# Substitutions in a minibinder against Pseudoalteromonas cytochrome c

The target is cytochrome c from Pseudoalteromonas.

Target sequence: MRISFFLTSSFFLFATSFNSIAKNQNDWILNQTTEQDRFAIIQKYLRGFDQPMLEVGQRFEKMHEAVERNNPEFAEYQWRKIKTTIHNGTLKRPARAHNANAILFSGLWKKVQTSLLDGKPSDHKTAFNIAKGACMACHAAEKKAYINNQALFDLTF

Starting binder: MSDDDDDDFERRVAAALAALKAAGPEGIKFYVPSDPDDDNAPYEAIRVTTEEEFIAFFRRYDRQ

The predicted pose of the binder on its target:
């Protein structure tokens, strides 16, 4: 009984060690050779500024709808998420931070937020149009004004 | 040049002017990349304070 117990324990330890060595081809990060290569492939996977701007566009539509429905709390919720999403985009594309900070975050974002929280329905509509103008101005400054020529930017009050 | 292109420009400029008006007398500072496809390319900083400056700025970059 004691001899079988020790032999079983030793075999169990070897079995667990062998299982920990096995490679899974779906471990596409862990299978990179170096720590630097793991971070490099993660950064590549996260892609560029266009990815967060897809989410920003969807939230911008929801912000417009919220103002249209006289639901300024939800419009302000979307506006907060737009800020977070743009900020996260600038972490992986720092070159976009110059215009994001200068055009949007230096005061205009707060002015829009305040109008959504404290304003009457006409103020909410004006706040949306201001937010839209900031989006389009940033795209023009980045020499990507073609982004403004889409149905998303026909939304207005 | 077509009338439709002029109308589209006027709509885009009108929408963007709301941000300038909200910014107040200090206006808006823009950072224009020398190469929009190279994040390491240098930027020119341009402060726009008047509607006339903003329209000129937007006309220059709306189609580039």
């Amino acid at each position: 009984m004691r001899i079988s117990f020790f032999l079983t324990s030793s075999f169990f330890l070897f079995a667990t060690s062998f299982n920990s060595i096995a490679k899974n081809q779906n471990d596409w990060i862990l299978n990179q050779t170096t720590e630097q290569d793991r971070f490099a492939i993660i950064q590549k996977y996260l892609r560029g500024f266009d990815q967060p701007m897809l989410e920003v566009g969807q939230r911008f539509e929801k912000m417009h709808e919220a103002v249209e429905r006289n639901n300024p709390e939800f419009a302000e919720y979307q506006w907060r998420k737009i800020k977070t999403t743009i900020h996260n985009g600038t972490l992986k594309r720092p070159a976009r931070a110059h215009n994001a900070n200068a055009i949007l975050f230096s005061g205009l974002w707060k002015k829009v937020q305040t109008s959504l929280l404290d304003g009457k329905p006409s103020d909410h509509k004006t706040a949306f149009n201001i937010a839209k103008g900031a989006c389009m101005a940033c795209h023009a400054a980045e020499k990507k004004a073609y982004i403004n020529n889409q149905a998303l930017f026909d939304l207005t009050f | 040049m077509s009338d439709d292109d002029d109308d589209d420009f006027e709509r885009r400029v009108a929408a963007a002017l709301a941000a300038l008006k909200a910014a107040g007398p200090e206006g808006i500072k823009f950072y224009v990349p020398s190469d929009p496809d190279d994040d390491n390319a240098p930027y020119e900083a341009i402060r726009v304070t008047t509607e006339e400056e903003f329209i000129a700025f937007f006309r220059r970059y709306d189609r580039q």

All structures and outcomes here are computed predictions, and none has been checked by experiment.

## Valine at 22, isoleucine at 36, alanine at 62

Do valine in place of the binder's Ala22, isoleucine in place of Pro36 and alanine in place of Asp62 push affinity up or down?

Prediction: Down. The starting design remains the reference.

In helix 1, Val22 keeps alanine's contacts with the target's Lys111 and Ile130 and also reaches Leu108. Loop residue 36 still rests on the target's Lys143, and position 62 in helix 2 still only grazes the target. However, the binder's Asp37 loses its salt bridge to the target's Lys144, perhaps because replacing the neighboring proline loosens the loop.

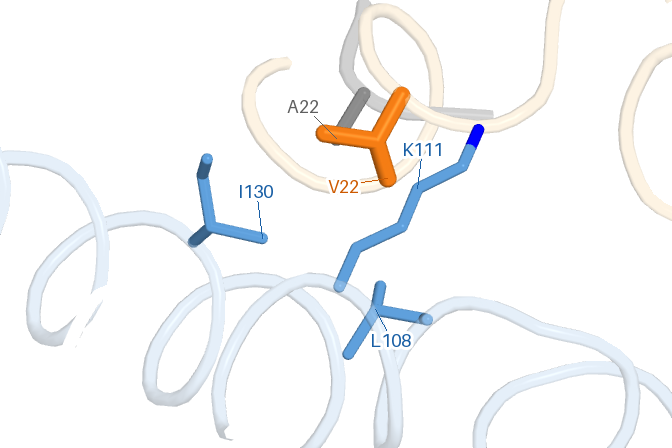
Valine in place of Ala22 near the target's Leu108, Lys111 and Ile130, with the old side chain gray, the new one orange and target residues blue. Dashes in these pictures mark polar contacts in a single prediction; the discussion ignores those that don't recur across predictions.

## Lysine at 51

Can I order lysine in place of Glu51 without worrying about losing binding?

Prediction: No, binding likely drops.

This helix 2 position makes no lasting contact with the target with either charge, so the contacts do not explain the loss.

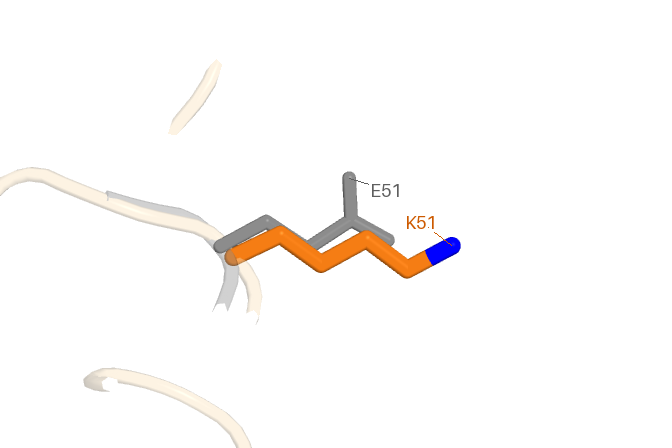
Lysine in place of Glu51, with no target residue close enough to draw.

## Glutamate at 6, threonine at 29, valine at 45

Quick check on glutamate in place of Asp6, threonine in place of Lys29 and valine in place of Ala45: gain, loss or wash?

Prediction: Gain. This design becomes the reference.

Positions 6 (helix 1) and 45 (strand 2) stay off the interface, while 29 (strand 1) still only brushes it. The binder's Ser34 gains a backbone hydrogen bond to the target's Lys143. Threonine and valine both favor strands, so they may steady the binder's sheet.

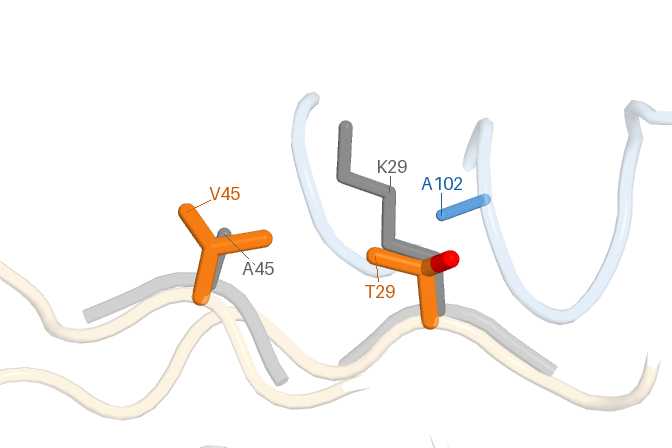
Threonine in place of Lys29 and valine in place of Ala45, with the target's Ala102.

## Tyrosine at 19, histidine at 29, tryptophan at 39

In what direction, if any, do tyrosine in place of Ala19, histidine in place of Thr29 and tryptophan in place of Asp39 move binding?

Prediction: Steeply downward.

Ala19 in helix 1 sits against the target's Gly133 and Ala134. Tyrosine extends to Ile103, Leu108 and Ala137, but may crowd so close a fit. His29 stays peripheral. In the loop, Trp39 trades a salt bridge with the target's Arg96 for packing on Arg93. Crowding or the lost charge pair could be responsible.

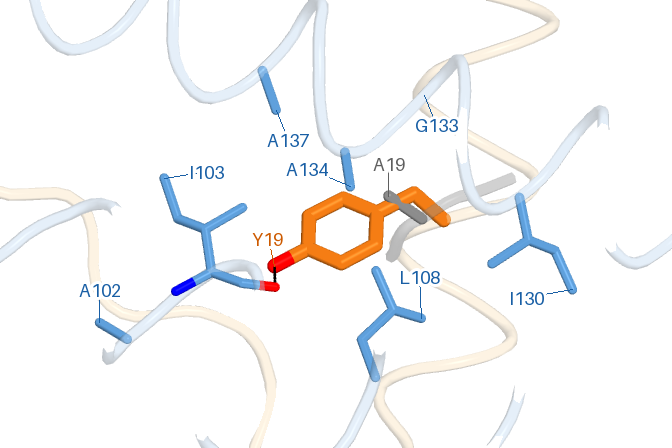
Tyrosine in place of Ala19 among target residues including Ile103, Leu108, Gly133, Ala134 and Ala137.

## Alanine at 8, isoleucine at 18, lysine at 60

True or false: alanine in place of Asp8, isoleucine in place of Ala18 and lysine in place of Arg60 boost affinity.

Prediction: True, affinity rises. The reference now carries all three.

In helix 1, Ala18 touches the target's Ile130, and the longer, hydrophobic isoleucine covers Asn129 as well. That is a plausible source of the gain, though it is not tested alone. Positions 8 (helix 1) and 60 (helix 2) stay clear of the target.

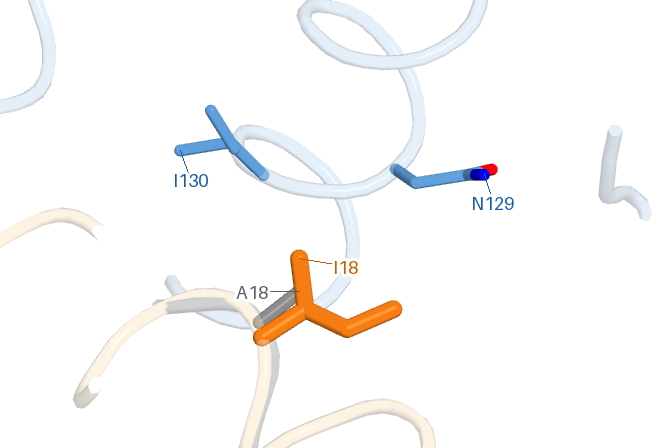
Isoleucine in place of Ala18 beside the target's Asn129 and Ile130.

## Asparagine at 15

Would you expect asparagine in place of Ala15 to raise or lower affinity?

Prediction: Lower it.

Ala15, in helix 1, lies against the target's Met136. Asparagine gives up that contact and leans on Lys132 instead. A polar amide is probably a poorer partner for methionine than a methyl group is.

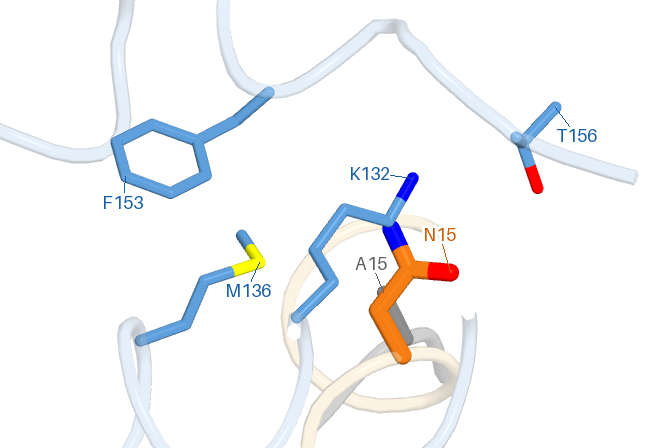
Asparagine in place of Ala15 near the target's Lys132, Met136 and Phe153.

## Leucine at 15, alanine at 32, serine at 33

Is it safe to order leucine in place of Ala15, alanine in place of Val32 and serine in place of Pro33?

Prediction: No, binding likely drops sharply.

The model cannot place this binder reliably, so its new contacts are unknown. In the reference, Ala15 meets the target's Met136, while Val32 and Pro33 in strand 1 hold Lys143 and Glu142. Disturbing both patches together may be too much.

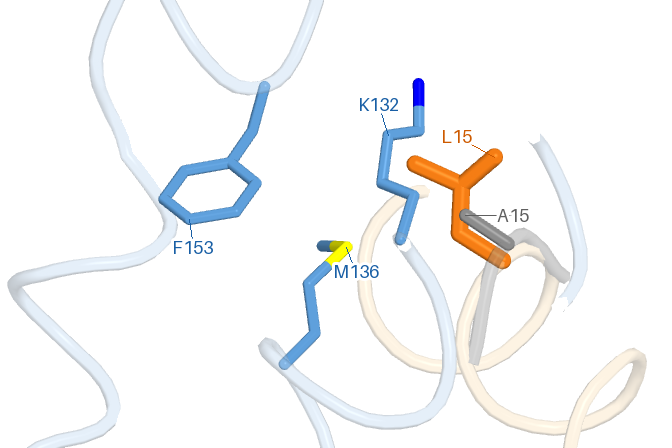
Leucine in place of Ala15 with the target's Lys132, Met136 and Phe153.

## Glutamate at 12, valine at 22, glutamate at 39

Gain, loss or wash for glutamate in place of Arg12, valine in place of Ala22 and glutamate in place of Asp39?

Prediction: A large loss.

In helix 1, Glu12 keeps arginine's packing on the target's Met136 and Asn148 and adds a hydrogen bond to the latter. Val22 still meets the target's Lys111 and Ile130. Glu39 retains the salt bridge to the target's Arg96 but shifts from Ala95 to Arg93. Meanwhile, the binder's Ala15 and Ala19 lose the target's Met136 and Ala134 respectively, suggesting that helix 1 sits less snugly.

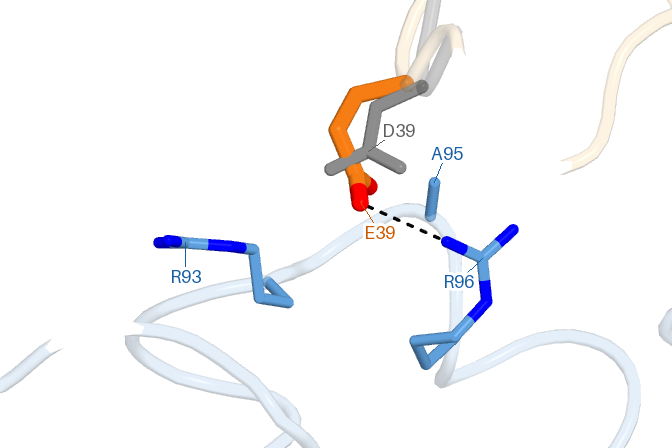
Glutamate in place of Asp39 near the target's Arg93, Ala95 and Arg96.

## Lysine at 15, histidine at 22, leucine at 30

Which way does binding move with lysine in place of Ala15, histidine in place of Ala22 and leucine in place of Phe30?

Prediction: Far downward.

Lys15 keeps the target's Met136, reaches Phe153 and forms a salt bridge with Asp154, but brings its positive charge near Lys132. His22 adds no contact. In strand 1, Leu30 keeps the target's Ile103 and Ala141 but loses Ala137, and the binder's Ala19 slips off the target's Ala134. Repulsion and thinner packing may outweigh the new salt bridge.

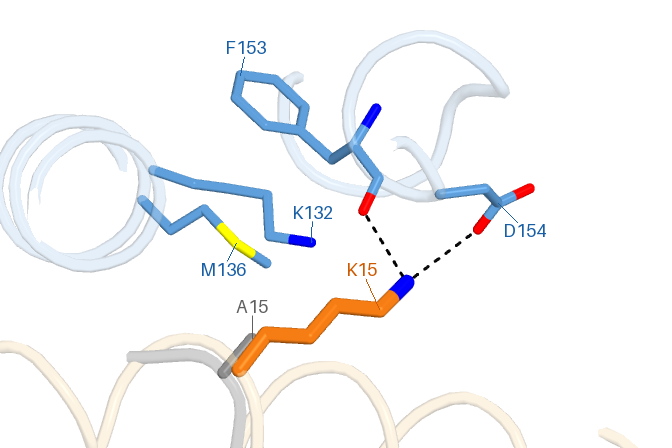
Lysine in place of Ala15 among the target's Lys132, Met136, Phe153 and Asp154.

## Isoleucine at 16, arginine at 33 and 43

True or false: isoleucine in place of Ala16 and arginine in place of both Pro33 and Tyr43 improve affinity.

Prediction: False; affinity falls.

Ile16 turns a glancing helix 1 contact into packing on the target's Met136 and Ala137. Both arginines form salt bridges with the target's Glu142, but Arg33 also approaches the like-charged Arg96, and position 43 in strand 2 leaves His98. The binder loses Asp39's salt bridge to Arg96, along with packing by Ala19 and Val32. Added positive charge may suit this arginine-bearing patch poorly.

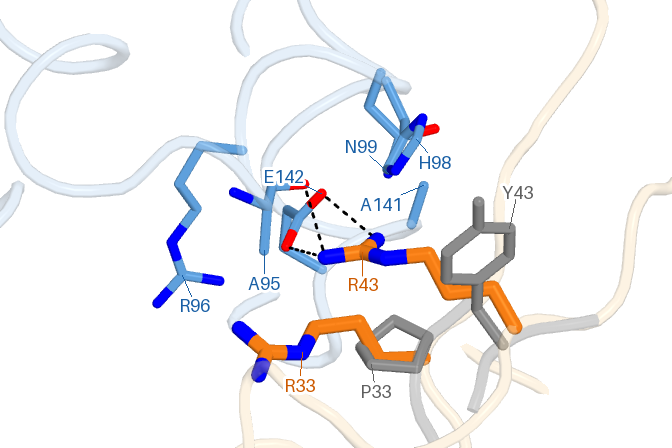
Arginine in place of Pro33 and Tyr43 near the target's Arg96, His98 and Glu142.

## Tryptophan at 32

Does tryptophan in place of Val32 nudge affinity in either direction?

Prediction: Yes, down.

The large ring keeps valine's contact with the target's Lys143 and adds Ala141. Elsewhere, the binder's Phe30 loses the target's Ala137 while Ala16 picks it up, and Arg12 shifts from the target's Met136 toward Ala145. The bulk seems to displace existing packing.

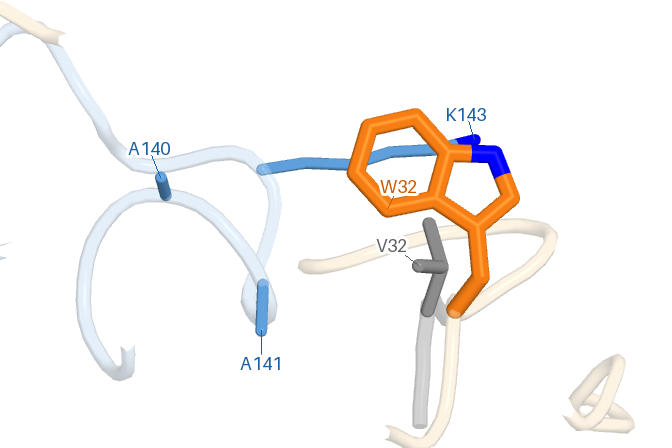
Tryptophan in place of Val32 beside the target's Ala140, Ala141 and Lys143.

## Asparagine at 33

Can I order asparagine in place of Pro33 and count on keeping the binding?

Prediction: No, binding likely weakens.

Asparagine keeps the backbone hydrogen bond to the target's Lys143 but loses proline's packing on Glu142. The binder's Val32 and Ser34 also let go of Lys143, and Asp37 loses its salt bridge to the target's Lys144. Proline's rigid ring probably holds this whole stretch in position.

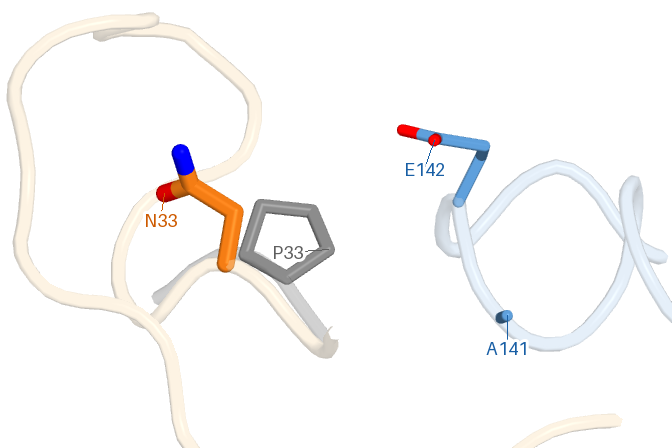
Asparagine in place of Pro33 near the target's Ala141 and Glu142.

## Serine at 22, glutamine at 34, asparagine at 64

A quick check on serine in place of Ala22, glutamine in place of Ser34 and asparagine in place of Gln64: gain, loss or wash?

Prediction: A heavy loss.

Ser22 keeps alanine's contacts with the target's Lys111 and Ile130, and loop residue 34 keeps its backbone bond to Lys143. The binder's last residue merely skims the target's Tyr146 instead of Lys143. These small changes do not explain the drop.

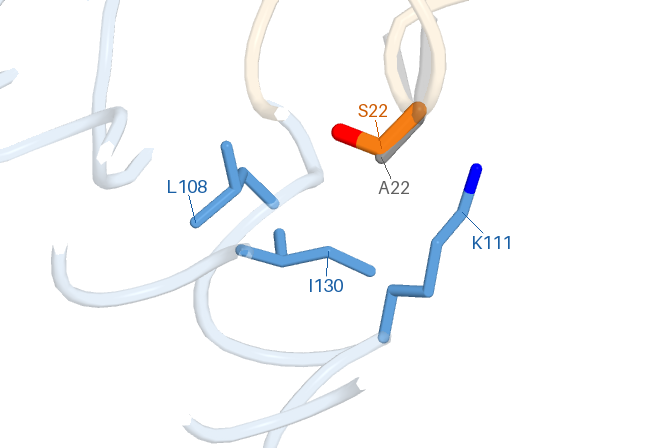
Serine in place of Ala22 near the target's Leu108, Lys111 and Ile130.

## Tyrosine at 12

In what direction, if any, does tyrosine in place of Arg12 move binding?

Prediction: Downward.

Tyrosine preserves this helix 1 position's packing on the target's Met136 and Asn148 and adds Asn149, so lost contact is not the explanation. Arginine's charge or flexibility may matter.

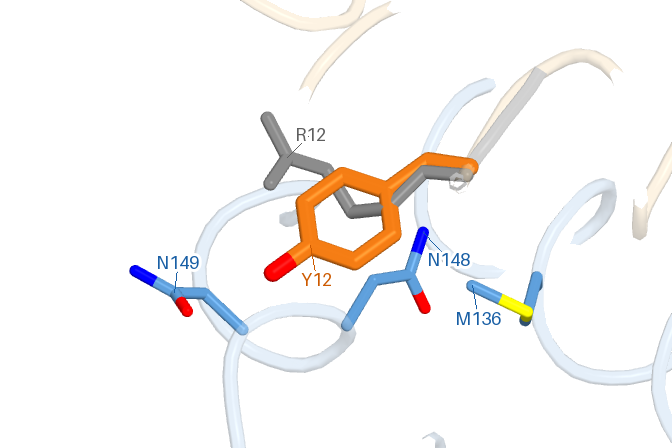
Tyrosine in place of Arg12 beside the target's Met136, Asn148 and Asn149.

## Isoleucine at 23, asparagine at 31, tryptophan at 34

True or false: isoleucine in place of Ala23, asparagine in place of Tyr31 and tryptophan in place of Ser34 strengthen binding.

Prediction: False; affinity goes down.

In helix 1, Ile23 packs on the target's Ile103 and Leu108, where alanine hardly reaches. Trp34 only retains the existing backbone bond. In strand 1, Asn31 keeps the target's His98 and Asn99 but loses Ala102. The binder's Thr29 and Phe54 gain contacts, while Phe30 and Tyr43 lose the target's Ala137 and His98 respectively. Removing tyrosine's broad ring may cost more than the additions return.

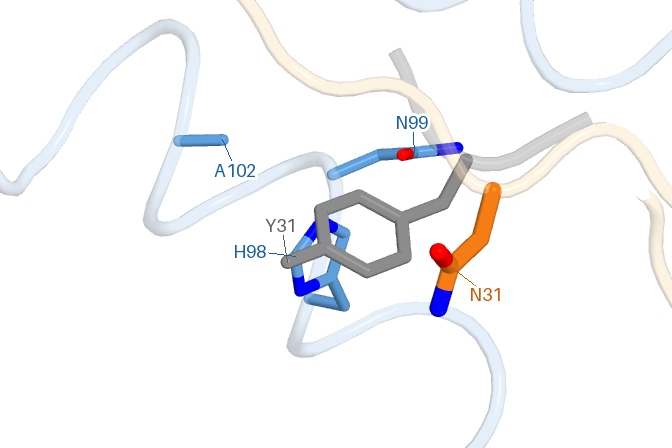
Asparagine in place of Tyr31 near the target's His98, Asn99 and Ala102.

## Methionine at 28

What do you think: does methionine in place of Ile28 push affinity up or down?

Prediction: Up. This design becomes the reference.

Isoleucine in strand 1 packs on the target's Ile103. Methionine keeps that contact and also reaches Ala137, so its longer, flexible chain seems to fill this hydrophobic patch better. The binder's Phe54 now meets Ala137 too, and Arg12 gains the target's Asn149.

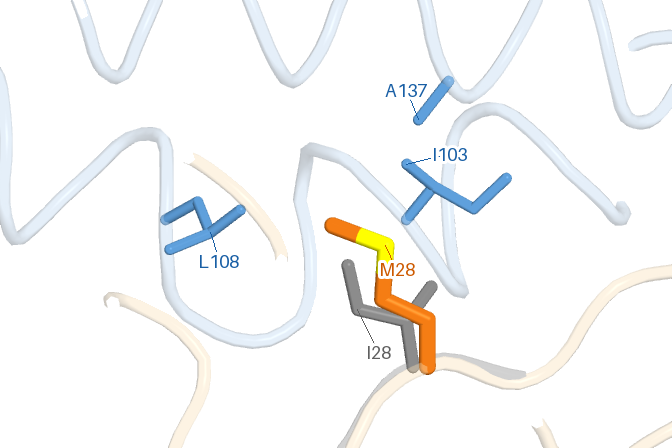
Methionine in place of Ile28 among the target's Ile103, Leu108 and Ala137.

## Tyrosine at 12

On this reference, can I order tyrosine in place of Arg12 without losing binding?

Prediction: No, binding likely drops again.

Tyrosine keeps the target's Met136 and Asn148 but misses Asn149. The binder's Ala16 gains the target's Ala137, while Met28 and Phe54 lose it, and Ser34 loses its bond to the target's Lys143. Falling short in both backgrounds suggests that the ring suits this position less well than arginine.

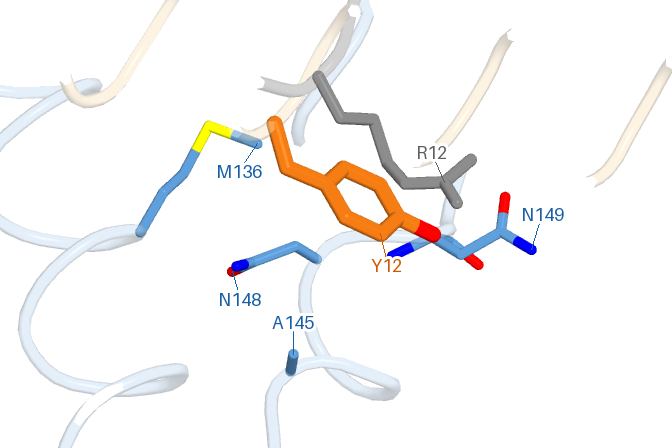
Tyrosine in place of Arg12 with the target's Met136, Ala145, Asn148 and Asn149.

## Leucine at 32, isoleucine at 33, arginine at 36

Gain, loss or wash for leucine in place of Val32, isoleucine in place of Pro33 and arginine in place of Pro36?

Prediction: A large loss.

No dependable bound arrangement emerges. All three original residues contact the target's Lys143. Removing both prolines may loosen this segment, and arginine could repel the lysine, but neither idea is tested alone here.

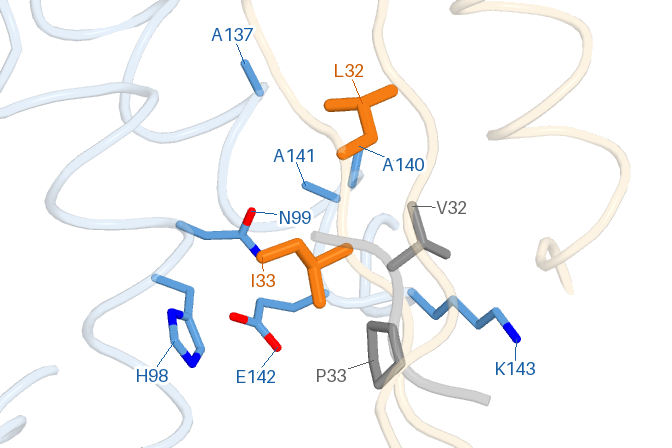
Isoleucine in place of Pro33 and leucine in place of Val32, laid onto the earlier design's pose near the target's Ala141, Glu142 and Lys143.

## What the predictions favor

The best design is the one that introduces Met28, and it also carries Glu6, Ala8, Ile18, Thr29, Val45 and Lys60. It is predicted to bind far better than the start, with a confidently modelled interface.

Final binder: MSDDDEDAFERRVAAALIALKAAGPEGMTFYVPSDPDDDNAPYEVIRVTTEEEFIAFFRKYDRQ

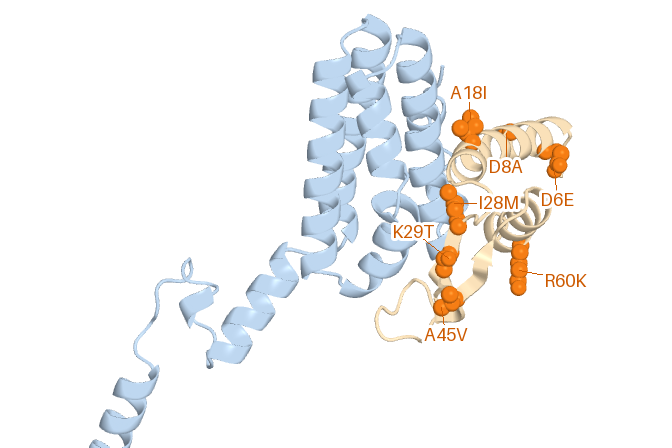
The final complex, with the target pale blue, the binder pale orange and side chains that differ from the start as orange spheres.

The predictions favor hydrophobic cover for the target's Ile103, Ala137, Ala140 and Ala141, supplied by the binder's Met28, Phe30, Phe54, Phe57 and Phe58. Methionine at 28 is the only improvement isolated to one substitution.

Along helix 1, they favor flexible, charged arginine at 12 and a hydrophobic side chain at 18. Small alanines appear best at 15, 19 and 22, against the target's Met136, Gly133 and Ile130 respectively, although 19 and 22 only ever change alongside other positions.

Around the target's Glu142 and Lys143, the model prefers compact Val32 and rigid Pro33, with support from Ser34, Pro36 and Tyr61. The binder's Tyr31 and Tyr43 cover the target's His98, and Asp39 offers a negative charge to Arg96.

The changes to avoid, on these predictions, are bulk at 32, replacing Pro33 and, less certainly, positive charge near the target's Arg96 or Lys132. A new contact is no guarantee of better predicted binding, especially when it disturbs the packing already in place.